Client: The target is the bacterial molybdopterin synthase sulfur carrier subunit: MIKIQFFASLRERLGQAKMNVEYNGELTVEALKQQLLTRGEDWQALSGNNVLCALNQSICKPDTIINDGDEIAFFPPVTGG

The starting minibinder is: SEEESESEEAYEIAAFIIQILRSAKDAAIEAKDKDGMRYLLRVIKNNEDMIAKASPKLLKQIKKLAKELKKALKKLD

This is the structural model for those sequences.
């Protein structure tokens, strides 16, 4: 299982702070994000270029590889200047 | 010139991270999300060294976010 946390407007828009996803082999943070986008219109909040990612509480790049049992956090971009 | 460009890029990345973490802090406090606040404190702690290397000024800002989170958690307990 992969654990996912959502913060700020992502948490509010998705109506949940946490979810679990089944681990089915090698997958990057970006690939996980793309999977989540298929869930519906509210999930499009993850599509922004400036969505910050953390792997096990360390800020990471989208091409970072996820292993079974890892925790991913998504933070939406801040609107405005 | 190259050193300046690399240093400016590091500063911009750190400032971007702080901006996002500040927004997440405000939302977590408003929602009274204690688990989210604790998670944010751990993110701040794990990334303080990166922020400090980019700028002592930005280190001060991220420590202020941590202080506000700790204060809010205490108030909810």
């Amino acid at each position: 299982m992969i654990k996912i946390q959502f913060f700020a407007s992502l948490r509010e828009r998705l109506g949940q702070a946490k979810m679990n996803v089944e681990y089915n082999g090698e997958l990057t943070v970006e690939a996980l994000k793309q999977q989540l986008l298929t869930r519906g219109e509210d999930w499009q909040a993850l599509s922004g270029n400036n969505v910050l990612c953390a792997l096990n509480q360390s800020i990471c790049k989208p091409d970072t590889i996820i292993n079974d049992g890892d925790e991913i956090a998504f933070f939406p971009p801040v609107t405005g200047g | 010139s190259e050193e300046e460009s690399e240093s400016e890029e590091a500063y911009e990345i750190a400032a971007f991270i702080i901006q996002i973490l500040r927004s997440a802090k405000d939302a977590a406090i408003e929602a009274k999300d204690k688990d989210g606040m604790r998670y944010l404190l751990r993110v701040i702690k794990n990334n303080e060294d990166m922020i400090a290397k980019a700028s002592p000024k930005l280190l001060k800002q991220i420590k202020k976010l941590a202080k506000e989170l700790k204060k809010a958690l205490k108030k909810l307990d």

Consultant: Every structure and effect here is a computer prediction, with no experiment to confirm it.

Client: The first trial is G36A, in the binder's second helix, where Gly36 only grazes target Phe7. Does it reduce predicted affinity?

Consultant: No, predicted affinity increases. The binder shifts, and Ala36 rests against target Phe7 and Phe75. Its methyl probably fills a small gap, and alanine also suits a helix better than glycine. This becomes the parent sequence, the best so far and the basis for the next trial.

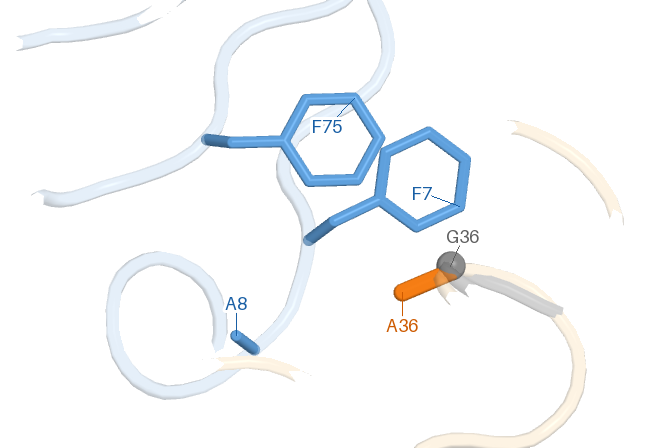
G36A near target Phe7, Ala8 and Phe75, with the old binder laid onto the new pose (old side chain gray, new orange, target blue). The close-ups each come from a single predicted structure, whose polar contacts are dashed; only those that persist from model to model count as bonds in the text.

Client: Binder Tyr39, in the same helix, touches target Phe7, Gln57, Ala73 and Phe75 and hydrogen-bonds to the Gln57 backbone. What's the predicted effect of Y39W?

Consultant: Neutral. In a shifted pose, Trp39 reaches target Gln5 and Ala54 and hydrogen-bonds to Glu71, but gives up Phe75 and the backbone bond. Gains and losses probably cancel, and Tyr39 stays.

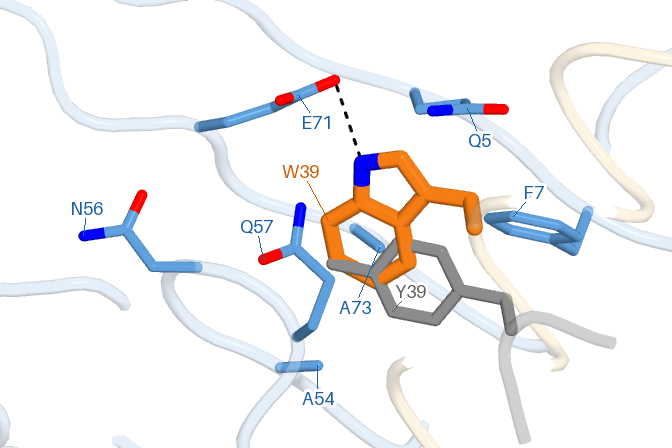
Y39W among target Gln5, Phe7, Ala54, Gln57, Glu71 and Ala73.

Client: Nearby, binder Asp35 brushes target Phe7. Is D35V harmful or helpful?

Consultant: Neither, by the prediction. Val35 sits more snugly against that ring, but the contact may be too peripheral to matter. The parent sequence stands.

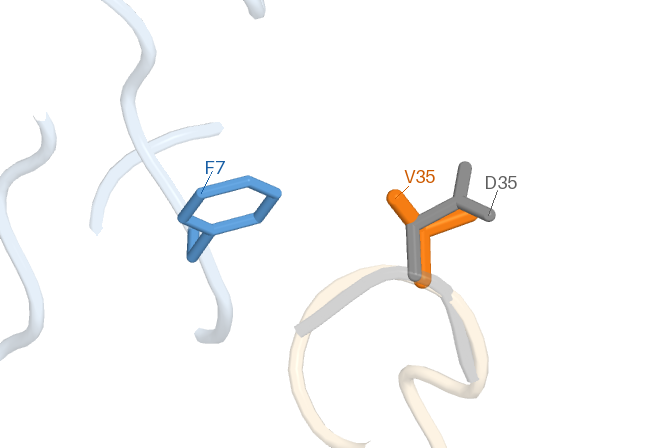
D35V beside target Phe7.

Client: Glu30, in the binder's first helix, skims target Val78 and Thr79. Is the interaction likely to be reinforced by E30M?

Consultant: No, it is likely left as is. Met30 leans on target Val78, a nonpolar pairing that apparently adds little, and is not kept.

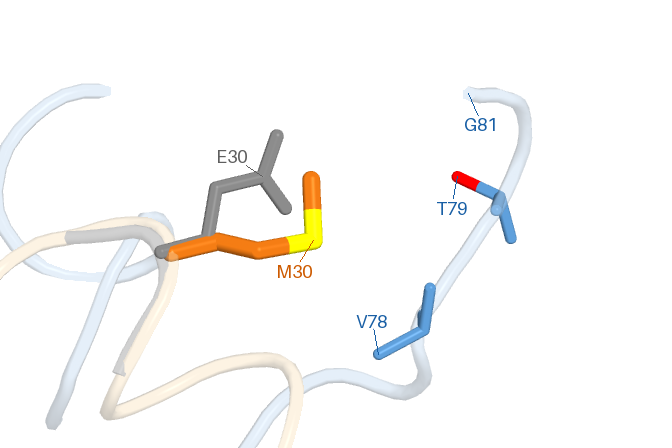
E30M near target Val78, Thr79 and Gly81.

Client: Does reversing that glutamate's charge with E30K reduce predicted affinity?

Consultant: No, it seems steady. Lys30 merely brushes target Thr79. Acidic, nonpolar and basic side chains fare alike here, suggesting the position contributes little. Glu30 remains.

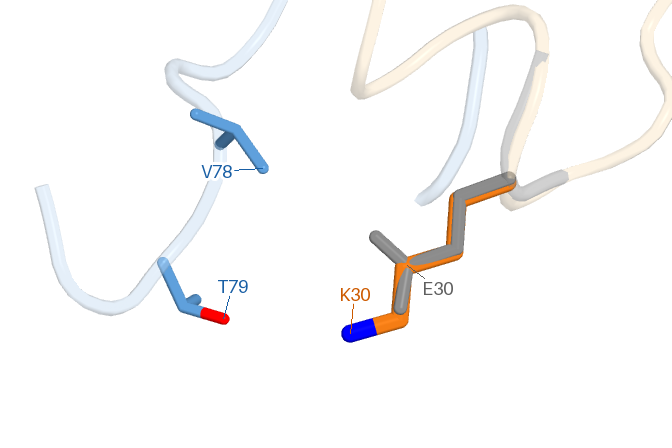
E30K near target Val78 and Thr79.

Client: In the loop between the binder's helices, Asp33 forms a salt bridge with target Arg11, touches Ala8 and hydrogen-bonds to its backbone. What does D33P do to predicted binding?

Consultant: The effect is strongly negative, and the binder can no longer be placed reliably. Proline has no charge to pair with arginine and restricts the backbone, so it may both remove an anchor and distort the loop. Asp33 stays.

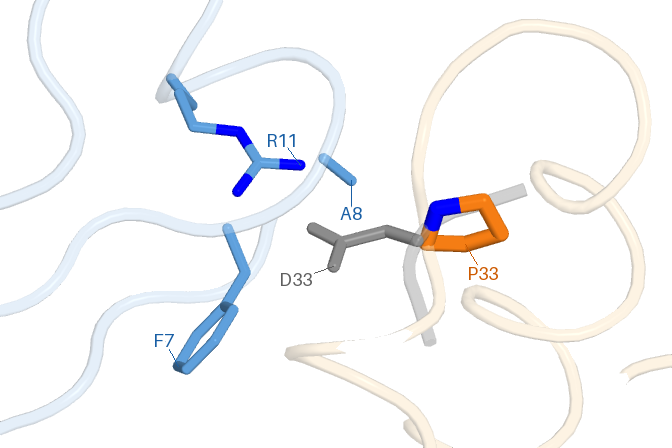
D33P with target Phe7, Ala8 and Arg11.

Client: Binder Ala24, in the first helix, touches target Leu52 and Phe75, while Asn46, in the second, hydrogen-bonds to the target's Gln57 backbone. Are A24N and N46K together harmful or helpful?

Consultant: Helpful, according to the prediction. Asn24 keeps the Phe75 contact and hydrogen-bonds to the backbone of target Pro76. Lys46 lies along target Gln57 and bonds to the Asn56 backbone. Satisfying these backbone groups may fix both helices in place, though the trial cannot divide the credit. Both mutations enter the parent sequence.

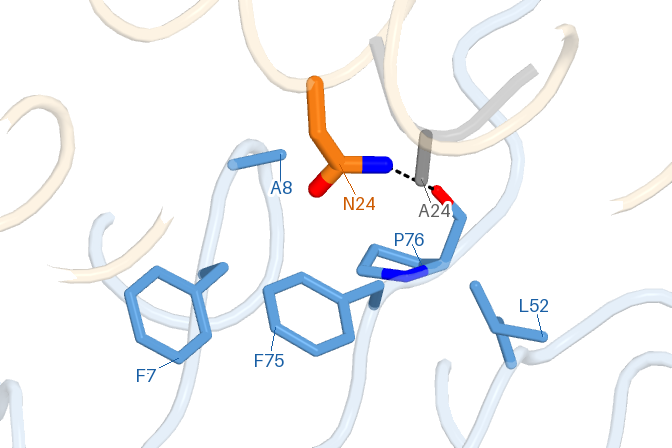
A24N, one of the paired mutations, near target Leu52, Phe75 and Pro76.

Client: Ser23, in the binder's first helix, touches target Val78. Is S23Y likely to reinforce the interaction?

Consultant: Yes, it is likely reinforced. Tyr23 spreads across target Ala8, Pro76, Pro77 and Val78. Aromatic rings pack well against prolines, and this one probably covers a nonpolar loop surface beyond serine's reach. It is carried forward.

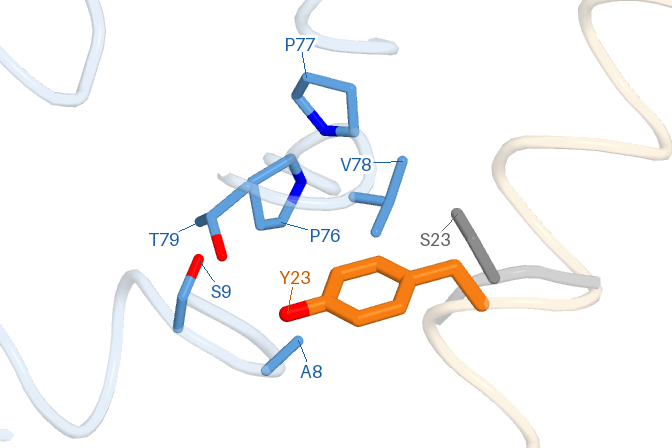
S23Y beside target Ala8, Pro76, Pro77 and Val78.

Client: A turn earlier, binder Ile20 contacts target Leu52, Phe75 and Pro77. Does I20T reduce predicted affinity?

Consultant: No, it appears to hold steady. Thr20 loses Pro77 but still meets Leu52 and Phe75, perhaps because its branched shape preserves enough of the packing. With nothing gained, Ile20 stays.

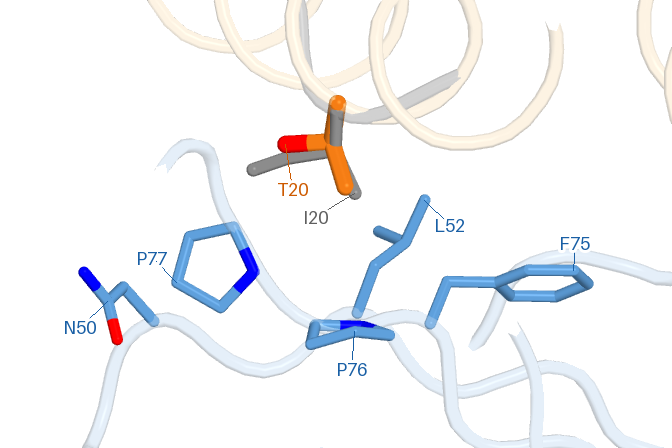
I20T near target Leu52, Phe75 and Pro77.

Client: Y23K replaces the binder's ring over target Ala8, Pro76, Pro77 and Val78. What's the predicted effect?

Consultant: Sharply negative. Lys23 touches only Val78, as serine did. A long, flexible, charged side chain apparently cannot substitute for a broad ring on this patch, so the parent sequence keeps Tyr23.

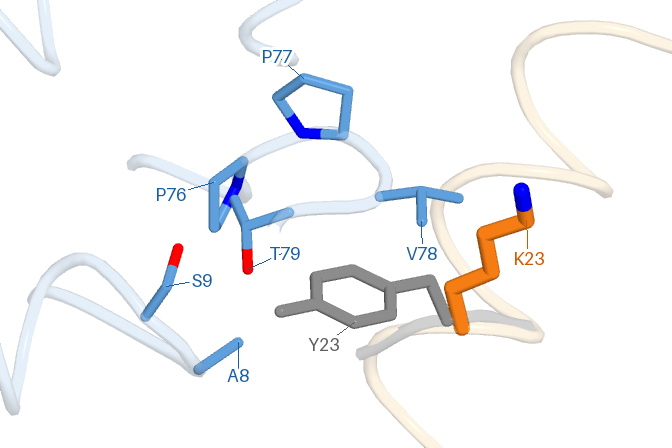
Y23K beside target Ala8, Pro76, Pro77 and Val78.

Client: Ile17, in the binder's first helix, touches target Leu52 and Ile59. Asn47, in the second, touches Ile59 and hydrogen-bonds to the backbones of target Gln57 and Ile59. Is I17W with N47F harmful or helpful?

Consultant: Harmful, the prediction suggests. Trp17 adds target Val51, and Phe47 still meets Ile59 but cannot make asparagine's hydrogen bonds. Binder Ile20 also slips off target Phe75 and Pro77. Lost bonds, crowding or both could be responsible, and neither mutation is kept.

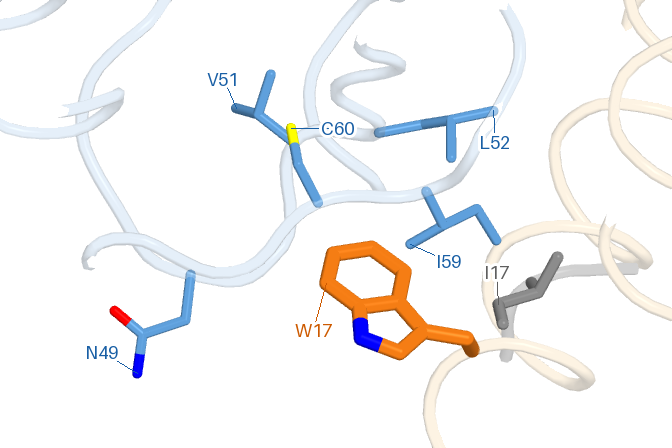
I17W, one of the paired mutations, near target Val51, Leu52 and Ile59.

Client: Leu40, in the binder's second helix, rests on target Phe75. Is L40W likely to reinforce the interaction?

Consultant: No, it is likely undermined severely, with no dependable bound arrangement emerging. Tryptophan is probably too bulky for the space against Phe75. Leu40 stays.

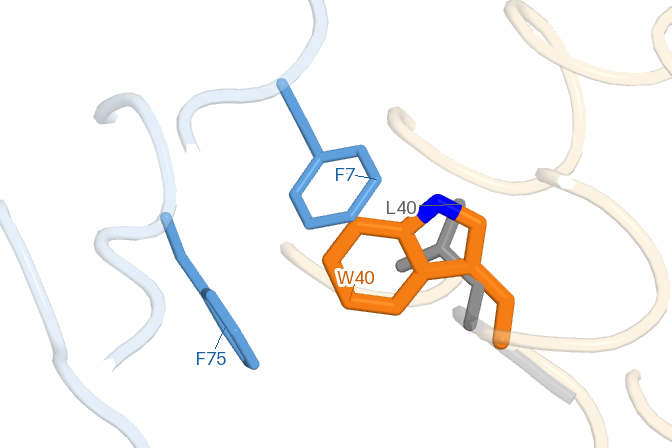
L40W with target Phe7 and Phe75.

Client: Ile13, in the binder's first helix, makes no lasting contact with the target. Does I13Y reduce predicted affinity?

Consultant: No, predicted affinity rises. Tyr13 reaches target Lys61, and its ring may lie against the nonpolar stretch of that side chain, extending the interface. It joins the parent sequence.

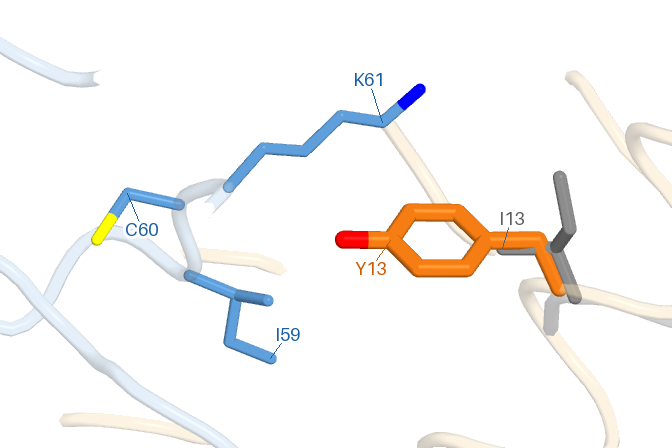
I13Y near target Ile59, Cys60 and Lys61.

Client: Further along that helix, binder Phe16 rests on target Asn50, and Ile17 on target Leu52 and Ile59. What's the predicted effect of F16H with I17S?

Consultant: Negative. His16 gains a hydrogen bond to Asn50, while Ser17 keeps Leu52 but loses Ile59. The new bond may not repay the lost nonpolar packing, though either mutation could be the cause. Both are dropped.

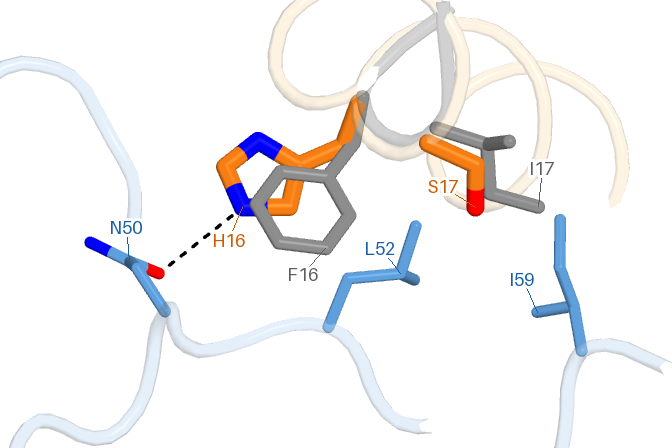
I17S and F16H near target Asn50, Leu52 and Ile59.

Client: Asp26, also in the binder's first helix, has no persistent target contact in the parent sequence. Is D26N harmful or helpful?

Consultant: Neither, as modelled. Asn26 also stays clear of the target, so the charge seems dispensable. The parent sequence is unchanged.

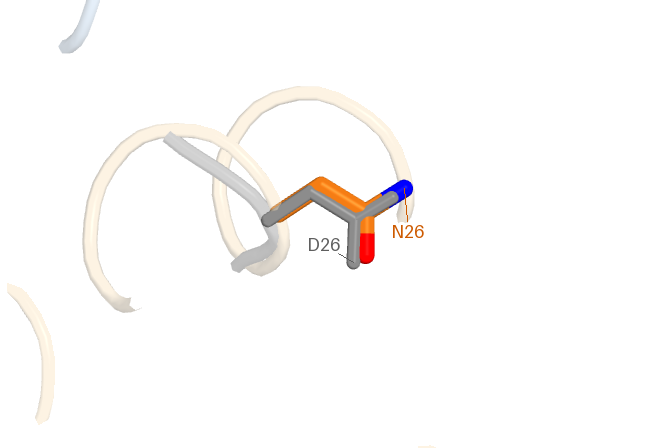
D26N, with no target residue close enough to draw.

Client: F16H now comes with R22E, in the same helix. Binder Phe16 touches target Asn50, while Arg22 has no regular target partner. Is the pair likely to reinforce the interaction?

Consultant: No, it is likely undermined. His16 again hydrogen-bonds to Asn50, and Glu22 stays off the target. Both pairs containing F16H fare worse, hinting that phenylalanine suits this spot better, but the charge reversal could act indirectly. Neither is adopted.

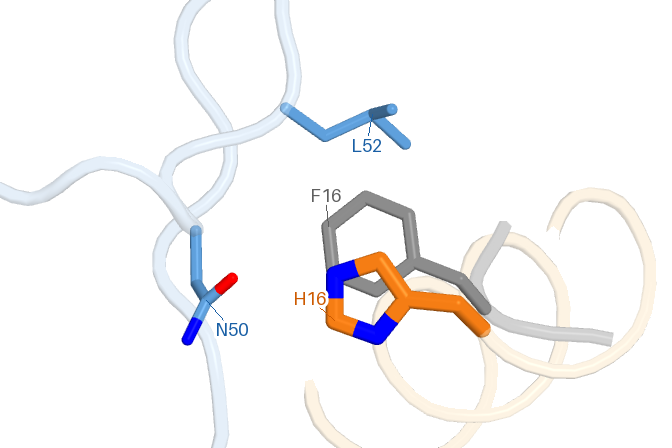
F16H, one of the paired mutations, near target Asn50 and Leu52.

Client: Leu41, in the binder's second helix, makes no consistent target contact. Does L41I reduce predicted affinity?

Consultant: No, it looks steady. Ile41 likewise stays out of the interface, which probably explains why such a conservative swap passes unnoticed. Leu41 remains.

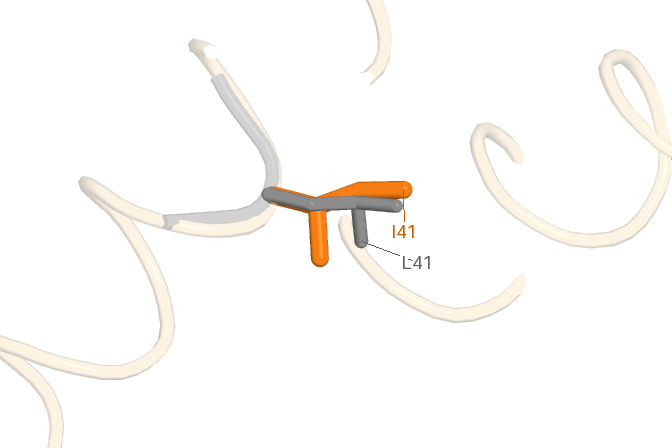
L41I, with no target residue near enough to show.

Client: Binder Ile20 touches target Leu52, Phe75 and Pro77, and Asn24 touches Phe75 and hydrogen-bonds to the Pro76 backbone. What's the predicted effect of I20T with N24A?

Consultant: Strongly negative. The binder shifts, Thr20 retains only Leu52, and Ala24 touches Leu52 and Phe75 without the hydrogen bond. I20T alone is tolerated in an earlier parent sequence, so the loss of Asn24 is the likelier cause, although the mutations may compound each other. Neither is kept.

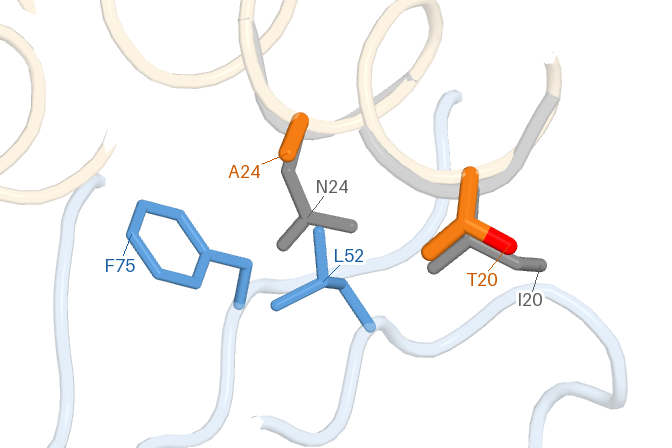
I20T and N24A near target Leu52 and Phe75, with the old binder laid onto the new pose.

Client: Which design comes out best overall?

Consultant: The one carrying I13Y, S23Y, A24N, G36A and N46K. It is predicted to bind far better than the starting design, with a confidently modelled interface: SEEESESEEAYEYAAFIIQILRYNKDAAIEAKDKDAMRYLLRVIKKNEDMIAKASPKLLKQIKKLAKELKKALKKLD

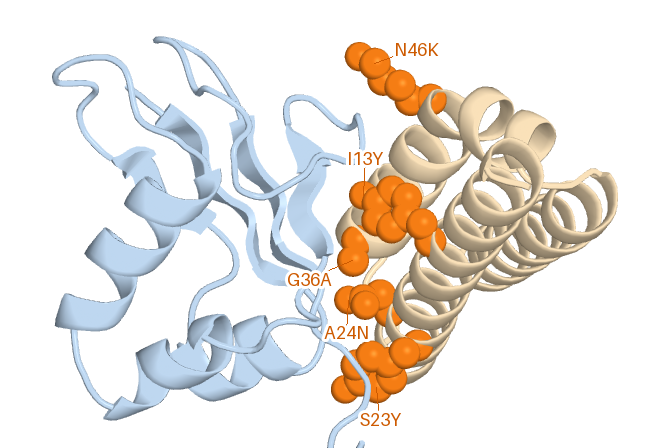
The final complex, with the target pale blue, the binder pale orange and side chains that differ from the start as orange spheres.

Client: What does this target want from a binder?

Consultant: The predictions favor closely fitted packing over the target's Phe7, Leu52, Ile59 and Phe75. On the binder, that means a small alanine at 36, leucine at 40, isoleucine at 17, a branched side chain at 20, and tyrosine or tryptophan at 39. Around this center they favor aromatic rings: Tyr23 over the target's Pro76 to Val78 loop, Tyr13 against target Lys61, and probably Phe16 against target Asn50.

They also favor precisely placed polar groups. Binder Asp33 pairs with target Arg11, while Asn24, Lys46 and Asn47 hydrogen-bond to the target's backbone, though the evidence for those three comes from paired mutations.

The predictions argue most strongly against proline at binder position 33, tryptophan at 40, lysine at 23, and threonine at 20 combined with alanine at 24. The pairs I17W with N47F, F16H with I17S, and F16H with R22E are also disfavored. Positions 26, 30, 35 and 41 seem indifferent to the mutations tried, so an added contact does not by itself promise better predicted binding.